Mutating a nanobody against the toxin RelE

The target is the bacterial addiction module toxin RelE: MENVYKVELTRKARRNLNKIPQRITDNFWIWVEDVEMSGVRVARKTKSYHDEPLQGKRFGQRSIRLNQSYRAFYREKNNGVVELIEVLEINKHDY

The starting nanobody, numbered sequentially and not by an antibody scheme, is: DVQLQASGGGSVQAGGSLRLSCVASQNAKIGSVAGWYRQVPGSQRERVALIAGADTSYAGSVEGRFTISRDNAKNSIYLQMNNLKPEDSAVYYCRALIDGFYWGQGTQVTVSS

Structure prediction before any mutation:
């Protein structure tokens, strides 16, 4: 897979970011900056992001960890874009 | 219409200091994440300093000598560069989060021995 540098956010992801703590949105935007500077394939090598593929309802998506409670969900589109789908607080029942 | 204006570059002797400034246009507010980058001809642009909220980080080659800061009232970020070395010579760019990331125009820093 080719490295991808372009990041786009869905309207849902933008709404999520308006409602979560500033420290978490800072971590999200640092990740975006890393992707736009070095590409998503390089950003995945950063262990603290815990970038992993998802299963089940989110098959074809990946997540990164913004802290112990929050994750960002994304996919790589065929047009060479990383699409940020949503940013959510992880419920303990969802483990 | 969103613009970042970088300034403060110039020529100095090794060991000297410069302060770079980057101000966003009045119709755009710099968000919590911003940084300074530099580029020498023929190389990729490298991140020198990043500020995110109250946290700062630096490239190893400048740590202890450079300080990034912000002044939200002036809608600005700064880079204080102390103990400058010839290898710090480059075009410096600011980058700031507004509704996405934007680049400022470069400002030349030249350090002579």
């Amino acid at each position: 897979m080719e490295n991808v540098y372009k990041v786009e956010l869905t309207r849902k992801a933008r709404r999520n970011l308006n409602k979560i703590p500033q420290r978490i949105t800072d971590n999200f935007w640092i990740w975006v900056e890393d992707v736009e500077m070095s590409g998503v394939r390089v950003a995945r090598k950063t262990k603290s992001y815990h970038d992993e593929p998802l299963q089940g309802k989110r098959f074809g998506q990946r997540s990164i960890r913004l802290n112990q409670s929050y994750r960002a969900f994304y996919r790589e589109k065929n047009n060479g874009v990383v699409e940020l789908i949503e940013v959510l607080e992880i419920n303990k029942h969802d483990y | 219409d969103v613009q970042l204006q970088a300034s403060g570059g110039g020529s100095v002797q090794a060991g000297g200091s410069l302060r770079l400034s980057c101000v966003a246009s009045q119709n755009a507010k710099i968000g919590s994440v911003a940084g300074w980058y530099r580029q020498v001809p023929g190389s990729q642009r490298e991140r020198v300093a990043l500020i995110a909220g109250a946290d700062t980080s630096y490239a190893g080659s400048v740590e202890g000598r450079f300080t990034i800061s912000r002044d939200n009232a002036k809608n600005s970020i700064y880079l204080q560069m102390n103990n400058l070395k010839p290898e710090d010579s480059a075009v410096y760019y600011c980058r700031a989060l507004i509704d996405g990331f934007y680049w400022g125009q470069g400002t030349q820093v030249t350090v002579s021995s």

All structures and binding effects here are computed and would need confirming by experiment.

The first candidate, Ser32 to Leu in the nanobody's CDR1, is predicted to bind RelE far less avidly than the starting design. Serine hydrogen-bonds to the target's Gln22 and Asp26, whereas the leucine version cannot be placed reliably. Leucine has no hydroxyl, which probably makes it a poor partner for these polar residues.

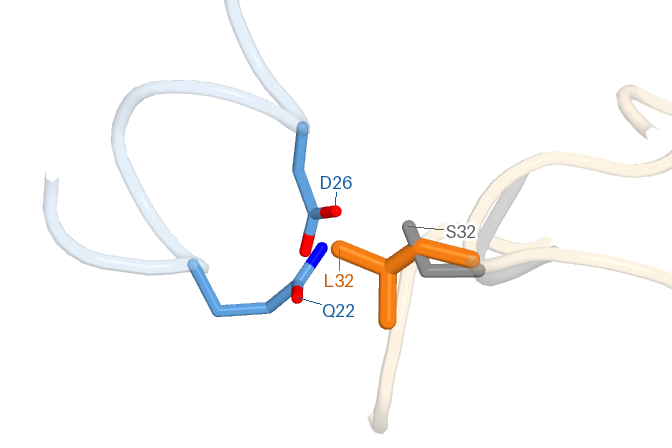
Ser32 to Leu, overlaid on the earlier pose near Gln22 and Asp26, with the old side chain gray, the new one orange and target residues blue. These views use one predicted model apiece and draw its polar contacts as dashes; the text counts only contacts that most of the models share.

For Phe101 to Ser in CDR3, the predicted verdict is strongly destabilizing for binding. The phenyl ring lies against the target's Trp29, Val32 and Glu33, and with serine the binding mode becomes uncertain. A small polar side chain presumably cannot cover that much helix surface.

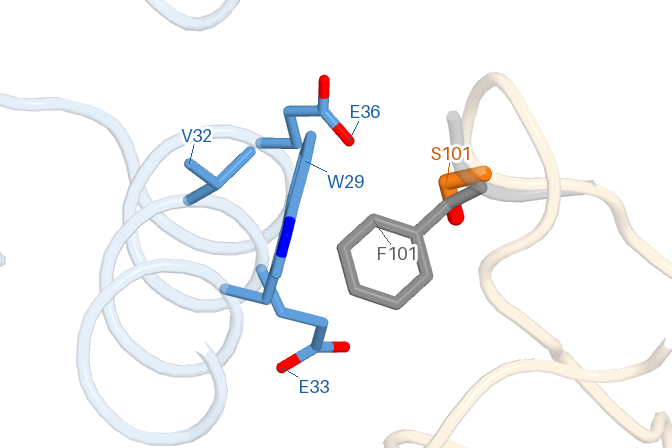
Phe101 to Ser, overlaid on the earlier pose, with the target's Trp29, Val32, Glu33 and Glu36.

Modeling suggests that with Ser32 to Ala the nanobody loses much of its affinity. No dependable complex emerges. Alanine is essentially serine without the hydroxyl, so this points to the hydrogen bonds with the target's Gln22 and Asp26, and suggests leucine's bulk was not the whole problem.

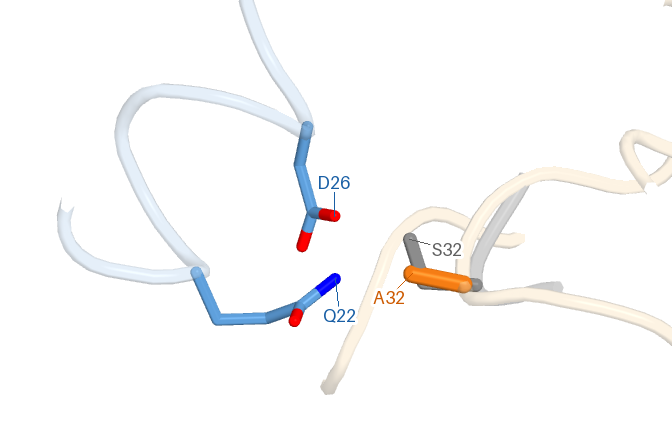
Ser32 to Ala beside the target's Gln22 and Asp26.

Ala52 to Ile in CDR2 is predicted to weaken binding greatly. Alanine's methyl group rests on the target's Ile30, while the isoleucine version has no well-defined placement. More hydrophobic surface sounds attractive here, but there may be no room for it.

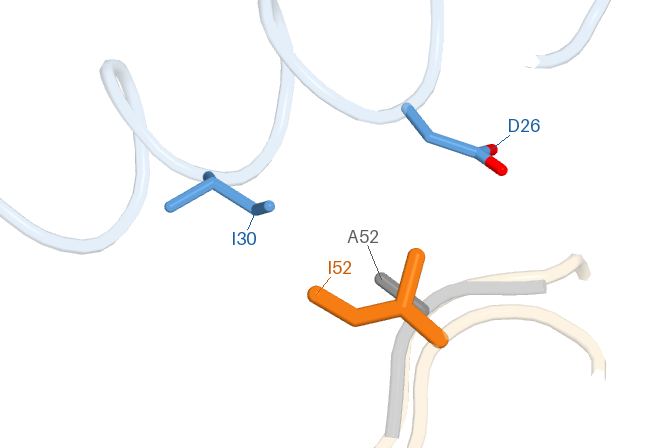
Ala52 to Ile near the target's Asp26 and Ile30.

The Phe101 to Thr candidate is expected to bind far less tightly than the best design so far, still the starting sequence. As with serine, the ring's packing on the target's Trp29, Val32 and Glu33 gives way to an uncertain complex. One extra methyl group is apparently no substitute for a broad nonpolar face.

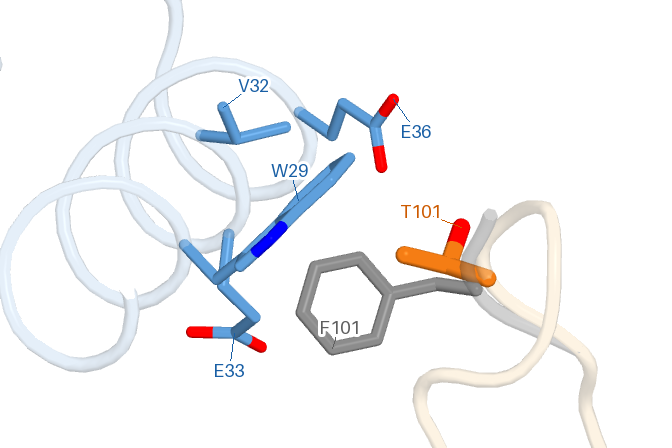
Phe101 to Thr, overlaid on the earlier pose, with the target's Trp29, Val32, Glu33 and Glu36.

Ser32 to Gly comes out as heavily destabilizing for the modeled interaction, again without a trustworthy arrangement on RelE. Leucine, alanine and glycine differ widely in size, but none has a side chain that can hydrogen-bond to the target's Gln22 or Asp26. That is the likeliest common cause.

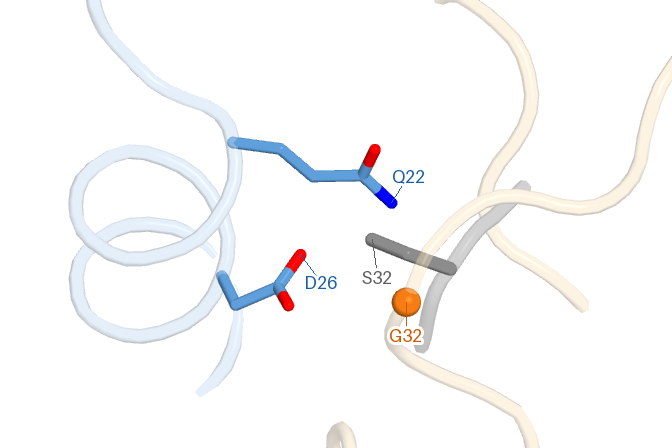
Ser32 to Gly beside the target's Gln22 and Asp26.

With Gly31 to Arg in CDR1, the calculations suggest a loss of predicted affinity. Neither residue makes a lasting contact with RelE, but the neighboring Ser32 loses its hydrogen bond to the target's Gln22. Glycine may permit a loop shape that helps aim that serine.

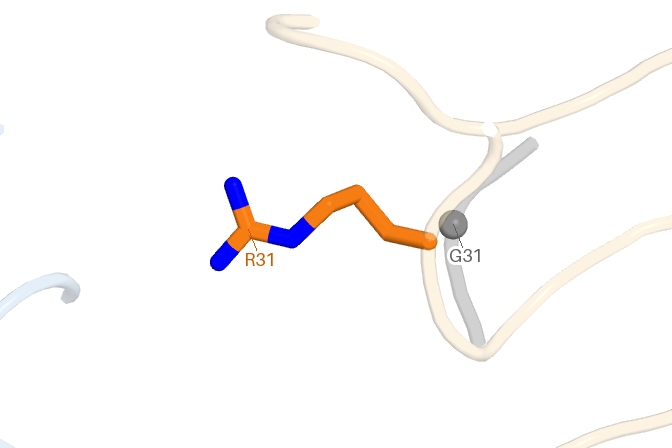
Gly31 to Arg, with no target residue close enough to draw.

Asp99 to Tyr in CDR3 weakens predicted binding. Aspartate has a backbone hydrogen bond with the target's Arg14, whereas tyrosine only brushes Arg14 and Trp29. The mutation may shift the loop, and it also removes a negative charge near an arginine.

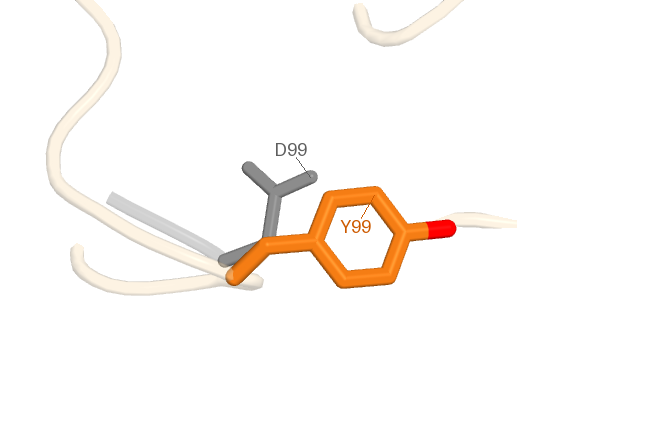
Asp99 to Tyr, with no target residue close enough to draw.

The Arg95 to Ser candidate, also in CDR3, is predicted to bind less avidly than the best design so far. Arginine forms salt bridges with the target's Glu33 and Glu36, and with serine the nanobody's placement is unclear. Short and neutral, serine presumably leaves this acidic patch without its partner.

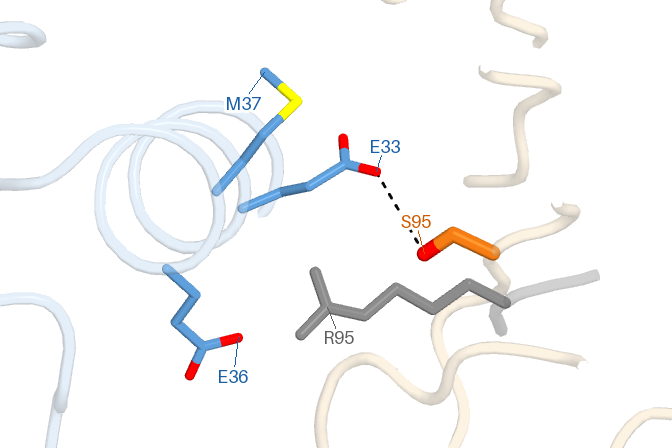
Arg95 to Ser near the target's Glu33, Glu36 and Met37.

The computed verdict on Ala52 to Asn is strongly destabilizing for binding. Alanine's fit against the target's Ile30 is replaced by an unsettled binding mode. Since polar asparagine and nonpolar isoleucine both fare poorly, size looks like the constraint.

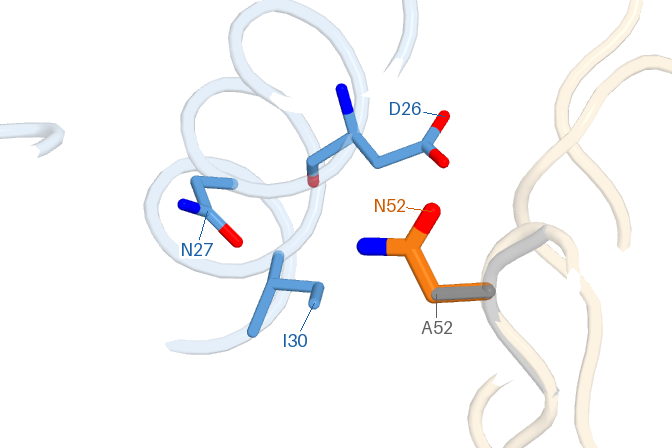
Ala52 to Asn, overlaid on the earlier pose, with the target's Asp26, Asn27 and Ile30.

Modeling suggests that with Asp55 to Asn in CDR2 the nanobody gains affinity. Neither side chain keeps a contact with RelE, so the contacts do not explain the gain. Shedding a negative charge may help against this largely acidic face, though that is a guess. This becomes the best design so far, and Asn55 carries forward.

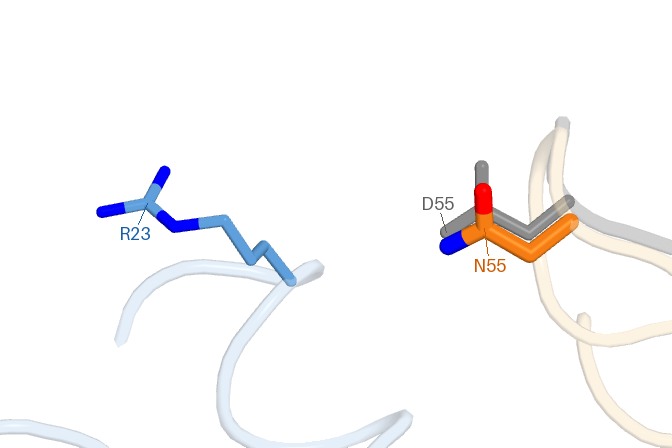
Asp55 to Asn with the target's Arg23.

On that background, Arg95 to Lys is predicted to strengthen binding. Lysine preserves the salt bridges to the target's Glu33 and Glu36 and also packs against Glu33. Taken with the serine result, this suggests the position needs positive charge, and that lysine's slimmer end fits better. Lys95 is kept alongside Asn55.

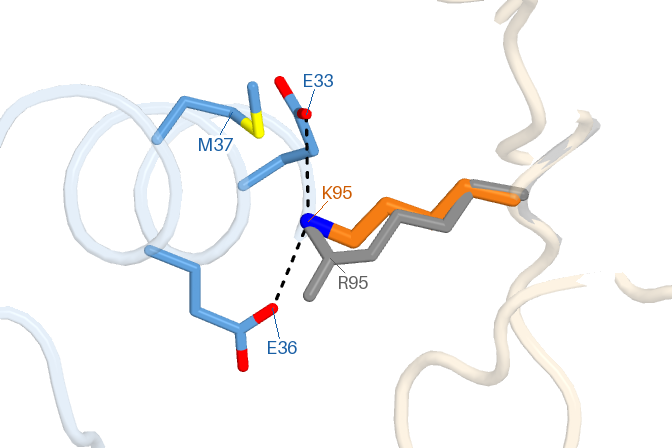
Arg95 to Lys near the target's Glu33, Glu36 and Met37.

The Leu97 to Phe candidate, in CDR3, is expected to bind much less strongly than the best design so far. Both side chains sit against the target's Trp29, but with phenylalanine the nanobody's Asp99 loses its backbone hydrogen bond to the target's Arg14. The larger ring may push the loop out of position.

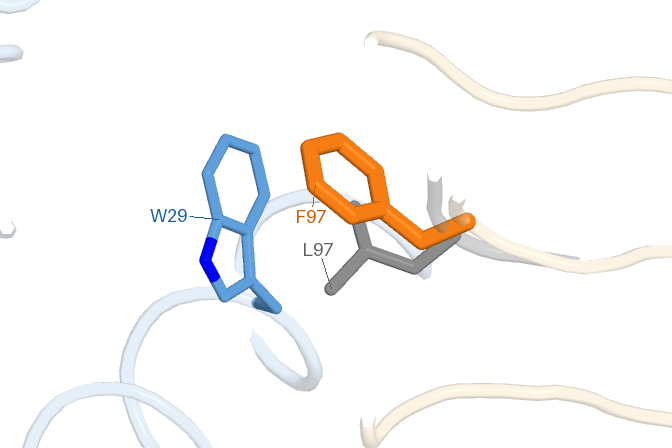
Leu97 to Phe beside the target's Trp29.

Leu97 to Ile is judged sharply destabilizing for binding in the model. Isoleucine still meets the target's Trp29, so the contacts offer no clear explanation. With phenylalanine also disfavored, leucine's particular shape seems to matter beyond its hydrophobicity.

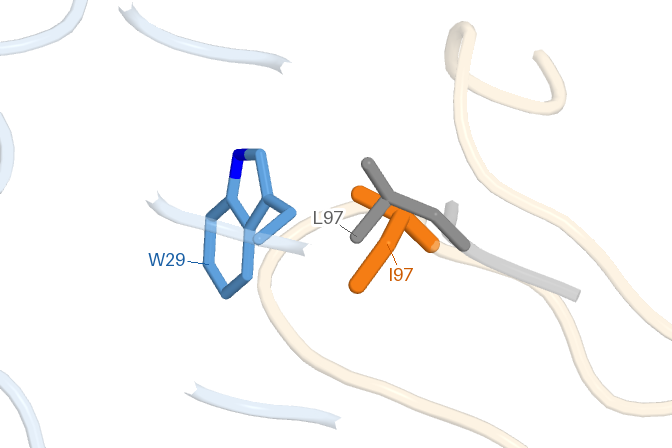
Leu97 to Ile beside the target's Trp29.

With Gly53 to Tyr in CDR2, the nanobody is predicted to lose a great deal of affinity. Glycine and tyrosine each only graze the target's Asp26, which does not account for the drop. The loop may depend on glycine's backbone freedom.

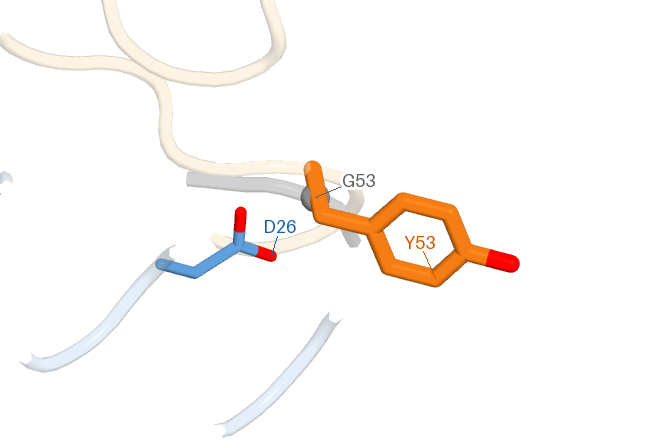
Gly53 to Tyr near the target's Asp26.

Gly100 to Arg in CDR3 strengthens predicted binding. Glycine has a glancing contact with the target's Trp29 and arginine has no persistent contact at all, so no direct interaction explains the result. Longer-range attraction to the acidic helix or a change in loop shape is possible. Arg100 is kept.

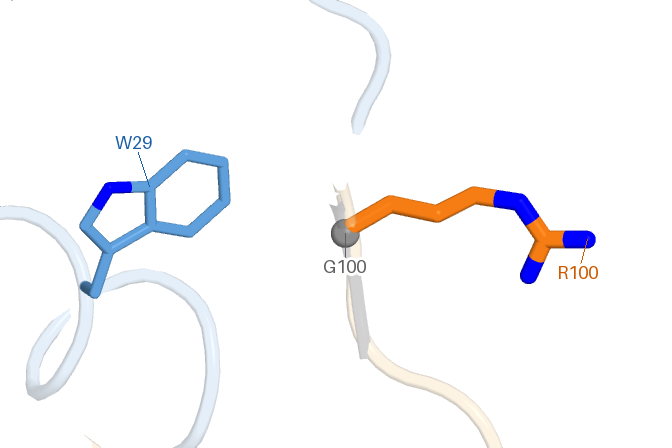
Gly100 to Arg near the target's Trp29.

The best design overall combines Asp55 to Asn, Arg95 to Lys and Gly100 to Arg. It is predicted to bind far better than the starting nanobody, with a confidently modeled interface: DVQLQASGGGSVQAGGSLRLSCVASQNAKIGSVAGWYRQVPGSQRERVALIAGANTSYAGSVEGRFTISRDNAKNSIYLQMNNLKPEDSAVYYCKALIDRFYWGQGTQVTVSS

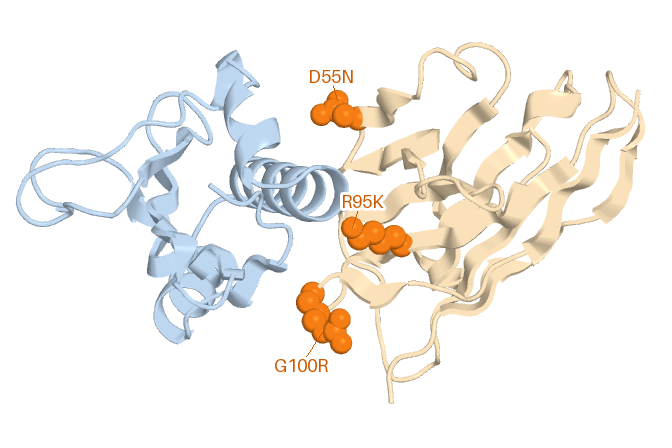
The whole final complex, with RelE pale blue, the nanobody pale orange and the side chains that differ from the start as orange spheres.

So what does RelE want? The predictions favor a binder that covers the helical face from the target's Asp26 to Met37 with a mix of charge pairing and close packing. On the polar side, that means a hydroxyl at nanobody position 32 for the target's Asp26, and a positive side chain at 95, preferably lysine, for Glu33 and Glu36. Asp99 is worth keeping for its backbone bond to the target's Arg14.

For packing, the models favor a large ring at nanobody position 101 over the target's Trp29, Val32 and Glu33, leucine at 97 against Trp29, and a small alanine at 52 against Ile30. Other nanobody residues contribute in the final model but were never mutated: Val33 meets the target's Trp29, Arg47 pairs with Glu33 and Asp34, Tyr37 hydrogen-bonds to Glu33, Leu50 rests on Glu33, and Tyr37 and Trp103 lie against Met37.

On the nanobody, the predictions argue against losing the hydroxyl at 32 or the charge at 95, shrinking 101, enlarging 52, reshaping 97, or putting bulky residues in place of Gly31 and Gly53. At the edges they favor Asn55 and Arg100, which both make the binder more positive, but the Gly31 to Arg result shows that added charge does not help everywhere.